Student: How can a small helical binder grip a surface where oily side chains lie among charges and exposed backbone? The target is a bacterial HRDC domain-containing protein.

Target: MDVRVITLRYQEGQQGFPESALRQATAGREVLEVREHFFTHGNVPHLALVLLLGDGPSDGFRPRDPNAPNPEESLPEDRRPFYRDLKRWRNDRAKADGKPAYAIARNTQLAEIVKRAPKSLADLKEVDGIGEAFCRDYGQAVLELVKGIPPASADGPADDGAPGREAGA

Starting binder: GLSKKEERILVAYNGFLRFAKRIRKRTEDPEEAQEIIDLVKEAKSKPPSEEDLEEIYKKLNMHKPFLNEPERILLRQYYKYGKSN

Folding the sequences together gives this model.
């Protein structure tokens, strides 16, 4: 697909618009949409745009898969309340720190933390994308929030020495 | 009547609203984008001000990983337009 269009204009002593004719009408390509319009005319401003493009490598941006599973739904029902509390904490902490929620942790990471139920900072670091900075800034609070998750049955099948399998084949 | 300055701020608010809605479709946490949408709508219901313009821009700019580069440029240009005289 292509399209393009453009326009821009304004400028009034370089107070705004052109940013190199929108970086030469989006030379790395991809983009896939934009639109805009604004206008005016005799009293100047403008914008217009449109664009769309596609078929080239984009340098970096890829939209999230809208069909990706909800991370909460990947959890056993008895762990979902811990995920909701962790998510609420993350969102409250993000507001307090003046950050967006993703800058603390992604929802998939929160779900993974709840799945692992880490008991130490070392365990917490095993979660993909969790590192030293996260553990330094948030680790103890997170460990406290998931502390009540029951461990997996600690009495899983004990190897009590029963000879299990000399079934005659 | 609105002054020319106030009209420029309203143009910026309209751009901000479009970008907040795009972020809402793309982020894992659409509630945060919704808060920005509501903030823009509230700002549009009162006299335009540079203080609100700047607050809304700062919040949107924190979500720029959910915008591509042309959109980031345009977001900045809407802000500059609202700030200009």
């Amino acid at each position: 697909m292509d399209v393009r269009v453009i326009t821009l204009r304004y400028q009034e002593g370089q107070q705004g618009f052109p940013e190199s004719a929108l970086r030469q009408a989006t030379a790395g390509r991809e983009v896939l949409e934009v639109r805009e319009h604004f206008f005016t005319h005799g009293n100047v401003p403008h914008l217009a745009l449109v664009l769309l493009l596609g078929d080239g490598p984009s340098d970096g941006f890829r939209p999230r898969d809208p069909n990706a599973p909800n991370p909460e739904e990947s959890l056993p029902e008895d762990r979902r309340p811990f995920y909701r509390d962790l998510k609420r904490w993350r969102n409250d902490r993000a507001k307090a720190d003046g950050k967006p929620a993703y800058a603390i942790a992604r929802n998939t990471q929160l779900a993974e933390i709840v799945k692992r139920a880490p008991k130490s900072l070392a365990d917490l670091k095993e979660v993909d994308g969790i590192g030293e900075a996260f553990c330094r800034d948030y680790g103890q609070a997170v460990l406290e929030l998931v502390k009540g998750i029951p461990p997996a049955s600690a009495d899983g099948p004990a190897d009590d020495g029963a000879p299990g399998r000399e079934a005659g084949a | 009547g609105l002054s020319k300055k106030e009209e420029r701020i309203l143009v910026a608010y309209n751009g901000f609203l479009r970008f907040a809605k795009r972020i809402r479709k793309r982020t894992e946490d659409p509630e945060e984008a919704q808060e920005i949408i509501d903030l823009v709508k509230e700002a549009k219901s009162k006299p335009p001000s540079e203080e609100d313009l700047e607050e809304i821009y700062k919040k949107l700019n924190m979500h720029k990983p959910f915008l591509n580069e042309p959109e980031r440029i345009l977001l900045r240009q809407y802000y500059k337009y609202g700030k200009s005289n």

Tutor: It has to cover the oily patches without stranding polar groups. Every structure and binding effect here is predicted, not measured.

Student: The first trial swaps binder N85, a terminal residue grazing target Q15: N85R.

Tutor: Predicted binding is about the same. Arginine also just grazes Q15, probably leaving little to gain. The starting design stays.

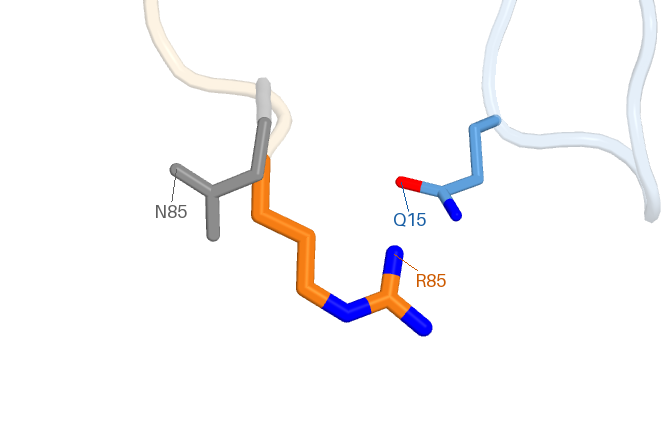
N85R beside target Q15, with the old side chain gray, the new one orange and target residues blue. Dashes in these pictures mark polar contacts in a single prediction; the description keeps to bonds found in a majority of the models.

Student: And E32V? In helix 2, the glutamate rests against target P100 and A101 and hydrogen-bonds to A101's backbone.

Tutor: It is predicted to bind worse, with no reliable placement on the target. Valine cannot make that side-chain hydrogen bond, which may be why.

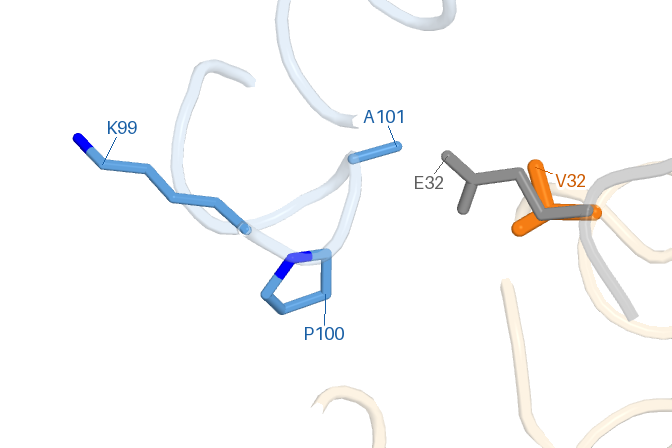
E32V with target K99, P100 and A101.

Student: E28D shortens a loop residue that touches target R106 and N107 and hydrogen-bonds to N107's backbone.

Tutor: This is predicted to bind better and becomes the best design so far. Aspartate keeps those contacts, adding a salt bridge to R106 and a hydrogen bond from its own backbone to N107. The shorter reach seems to position the charge well, although binder D29 loses its bridge to target R90.

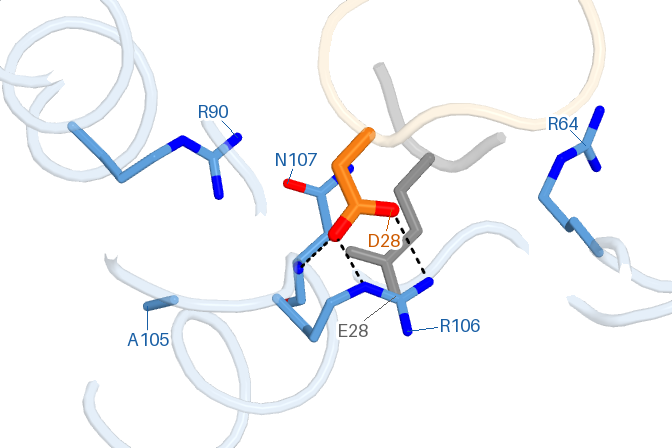
E28D with target R106, N107 and their neighbors.

Student: What about H63L+Q77E? The histidine, in helix 3, touches target P100. The glutamine, in helix 4, touches target G16 and F17, bonding to F17's backbone.

Tutor: The pair is predicted to bind far better, so both join E28D in the best design so far. The binder repositions: its L63 meets target Y102, and its E77 lies against target E36, L47 and L49. Leucine on an aromatic ring plausibly helps, while adjacent glutamates should repel, but neither swap can be credited alone.

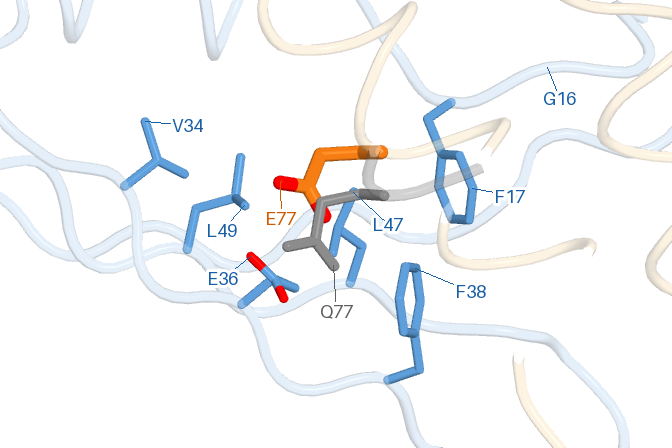
Q77E with target G16, F17, E36, L47 and L49.

Student: F66M replaces a loop ring lying against target R62, P63, Y102 and R106.

Tutor: Predicted binding hardly changes, so it isn't kept. Methionine retains all but R106, suggesting that a flexible hydrophobe can substitute.

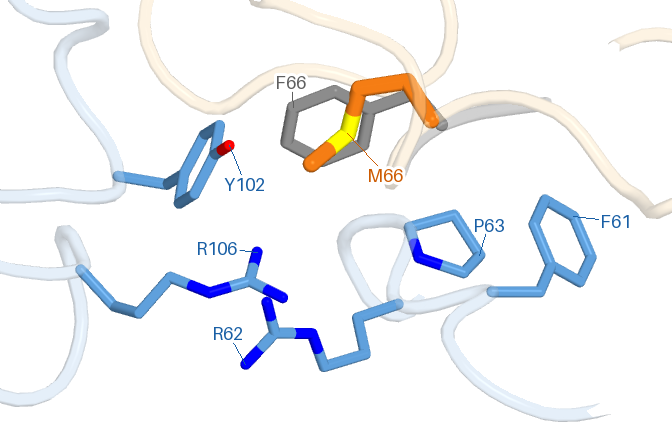
F66M with target R62, P63, Y102 and R106.

Student: In helix 4, binder L74 touches target E19 and L22. What does L74R do?

Tutor: It is predicted to bind far worse. Arginine contacts target F17 and L22 and hydrogen-bonds to the backbone of F17 and P18, but forms no salt bridge. Those bonds probably cannot repay putting a charge in an oily patch.

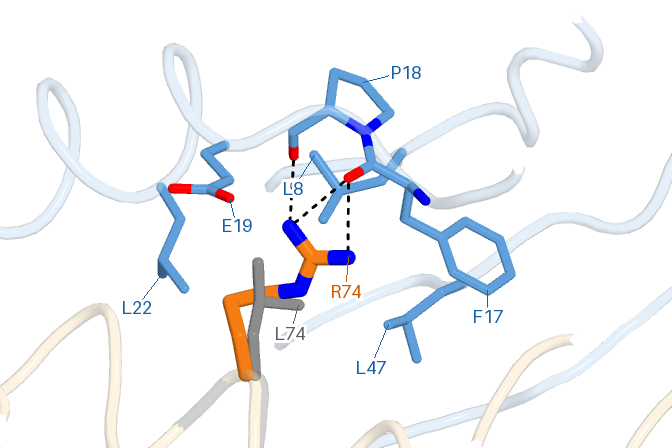
L74R with target F17, P18, E19 and L22.

Student: And L74F, at that same leucine?

Tutor: The prediction is roughly level, and leucine stays. The ring keeps target E19 and L22 and adds L8 and F17. Nonpolar character apparently matters more than extra contact.

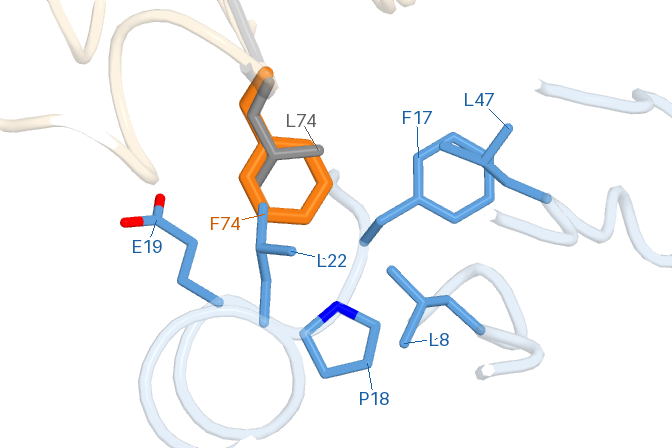
L74F with target L8, F17, E19 and L22.

Student: Next is D29N+E69L. The loop aspartate brushes target N91 and A101; the helix 4 glutamate leans on target V31 and S58.

Tutor: Together they are predicted to bind worse. Asparagine hydrogen-bonds to N91, and leucine keeps the glutamate's partners, but binder R72 loses its bond to target D59's backbone. Removing either negative charge could also contribute.

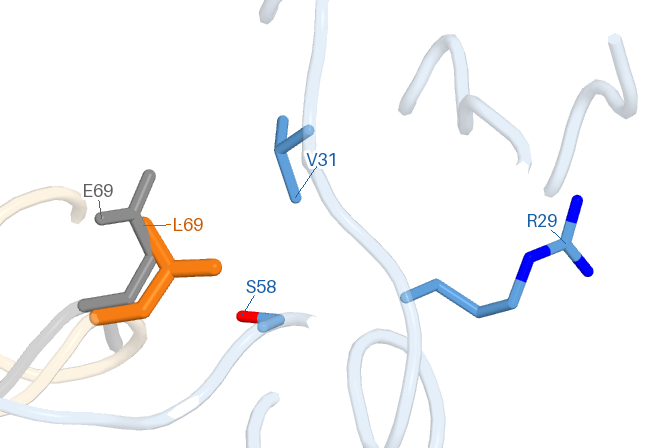
E69L with target R29, V31 and S58.

Student: V11A+R26A trims helix 1 twice. The valine touches target Y10; the arginine lies along target F61 and P63 and bonds to R64, backbone to backbone.

Tutor: Far worse binding is predicted. Both alanines only skim the target, and binder D28 and E35 lose their salt bridges. Lost packing is a likely cause, though the swaps' shares are unknown.

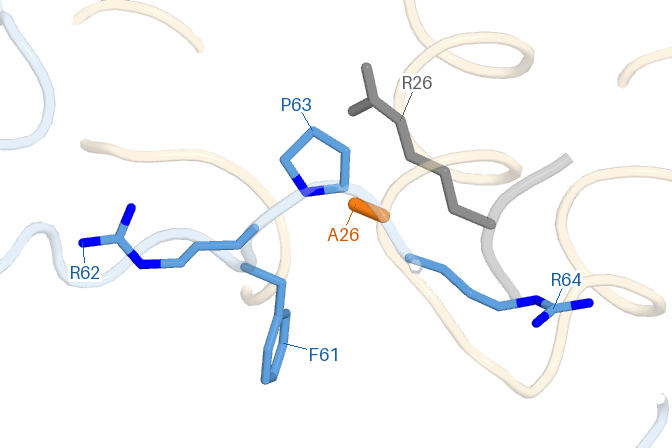
R26A with target F61, R62, P63 and R64.

Student: How about I73V+L74M in helix 4? The isoleucine touches target L22, V31 and V34; the leucine, target E19 and L22.

Tutor: Binding is predicted to be similar, so neither is kept. Valine holds the same partners, while methionine meets target F17 and L22. The patch seems to tolerate varied hydrophobic shapes.

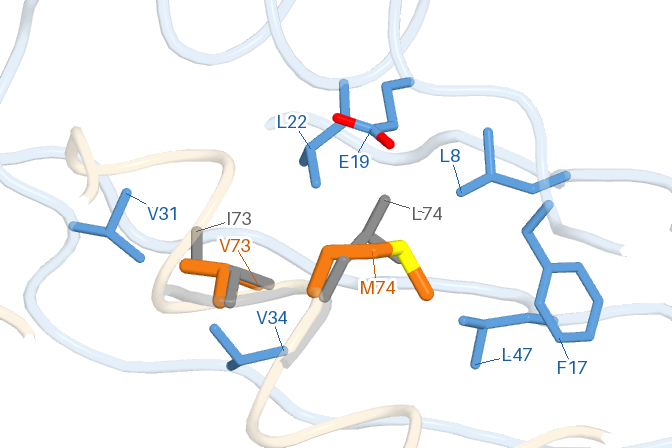
I73V+L74M with target F17, L22, V31 and V34.

Student: L63W enlarges the binder leucine resting on target Y102.

Tutor: That is predicted to bind far worse. Tryptophan reaches both P100 and Y102 on the target, yet binder E35 loses its bridge to target K95, and binder D28 loses a bond to target N107. The bulk may disturb the surrounding fit.

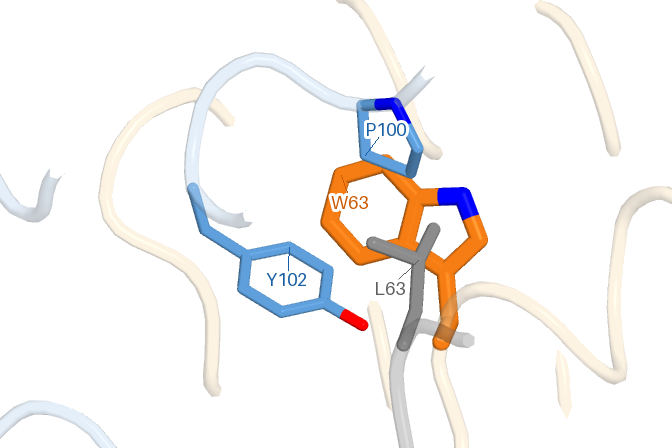
L63W with target P100 and Y102.

Student: What of R22A+L67M? The helix 1 arginine forms a salt bridge with target E19; the loop leucine grazes target F61.

Tutor: The prediction is for far worse binding. Alanine has no lasting contact, and methionine still just grazes F61. The binder moves, losing hydrogen bonds from its R18 and R26. Either swap could be responsible.

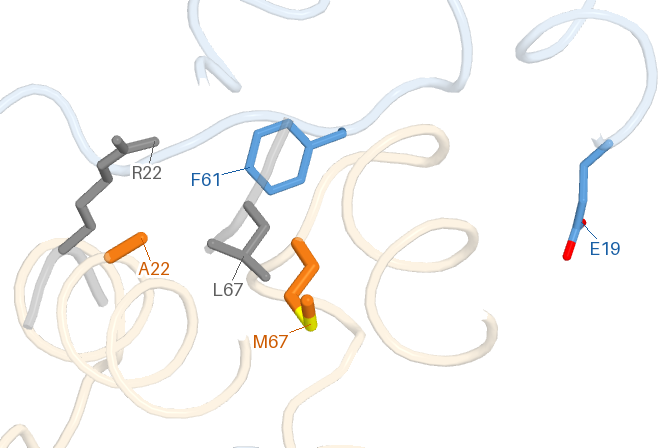
R22A+L67M with target E19 and F61.

Student: And R22H alone, replacing that same partner of target E19?

Tutor: Predicted binding holds about steady, and arginine stays. Histidine scarcely reaches E19, so the salt bridge looks dispensable, and its loss alone is unlikely to explain the previous trial.

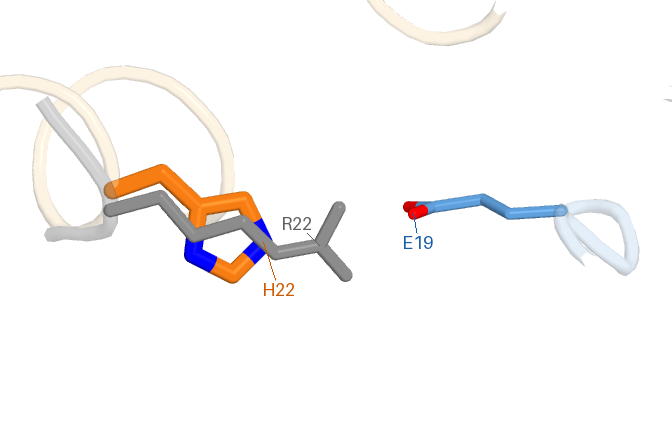
R22H with target E19.

Student: P70Y changes a proline early in helix 4, nestled against target L22 and R23.

Tutor: This one is predicted to bind far worse. Tyrosine finds no stable contact, and the binder shifts, again losing bonds from its R18 and R26. Perhaps the large ring cannot fit where compact proline does.

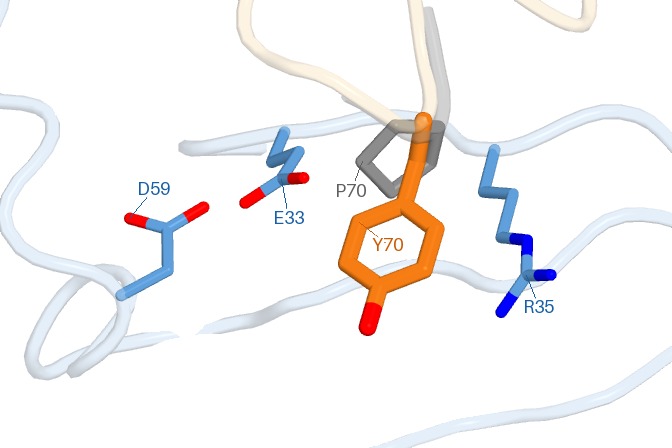
P70Y near target E33, R35 and D59, with the old binder overlaid on the new pose.

Student: M62S+E69N? The helix 3 methionine touches target K99 and P100, its backbone bonding to Y102. The glutamate touches target V31 and S58.

Tutor: The pair is predicted to bind far worse. Serine keeps only the backbone bond, asparagine loses steady contact, and the binder slides. Shorter side chains probably surrender useful packing, at either site or both.

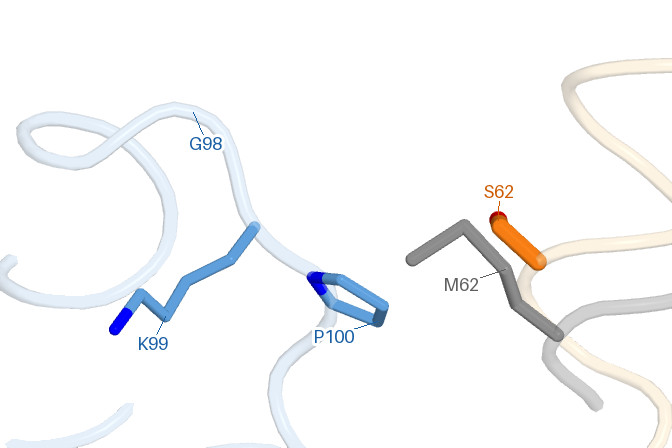
M62S with target G98, K99 and P100.

Student: D29T+N68Y alters two loops. The aspartate brushes target N91 and A101, and the asparagine touches target F61.

Tutor: Predicted binding is far worse. The binder settles differently, with threonine against target A101, Y102, R106 and N107, and tyrosine against target V31 and F61. Helix 1 changes partners too, but the contacts don't clearly explain the drop.

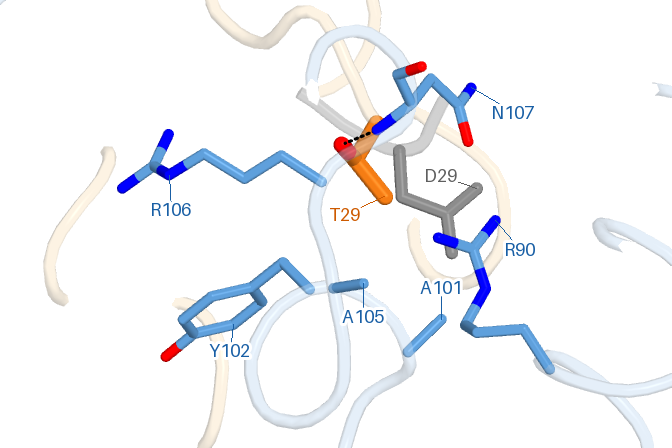
D29T with target A101, Y102, R106 and N107, with the old binder overlaid on the new pose.

Student: V11M lengthens the helix 1 valine beside target Y10.

Tutor: It is predicted to bind about as well and isn't kept. Methionine also reaches target P45, apparently to little benefit.

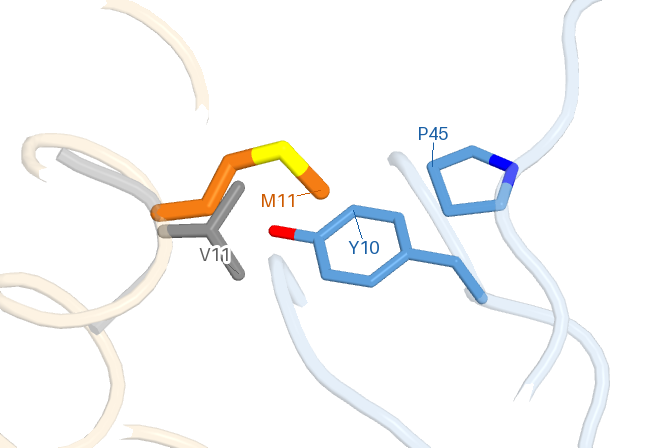
V11M with target Y10 and P45.

Student: Which design is best overall?

Tutor: E28D+H63L+Q77E, predicted to bind far better than the start, with a confidently modelled interface.

Final binder: GLSKKEERILVAYNGFLRFAKRIRKRTDDPEEAQEIIDLVKEAKSKPPSEEDLEEIYKKLNMLKPFLNEPERILLREYYKYGKSN

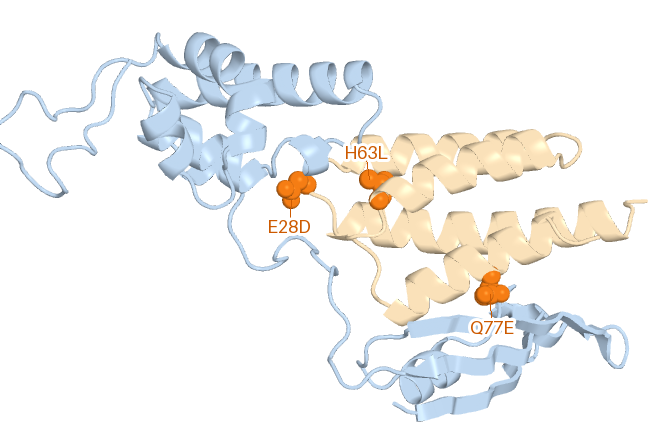
The final complex, with the target pale blue, the binder pale orange and changed side chains as orange spheres.

Student: So what does this target want?

Tutor: The predictions favor a binder holding two regions. Against target F17, L22, V31 and V34, they favor compact proline at binder position 70 and hydrophobes at 73 and 74, where shape is negotiable. Along the target's stretch from P100 to N107, they favor aspartate at binder position 28, glutamate at 32, moderately sized leucine at 63, and phenylalanine or methionine at 66.

Binder E77 arrives only alongside L63, so its own value is unknown. Binder V11, R26, D29, M62, L67, N68 and E69 seem worth keeping, though the evidence comes from paired swaps. Position 11 also accepts methionine, 22 histidine and 85 arginine.

The predictions argue against arginine at 74, valine at 32, and bulky rings at 63 or 70. Extra contacts at one position count for little if the surrounding fit suffers.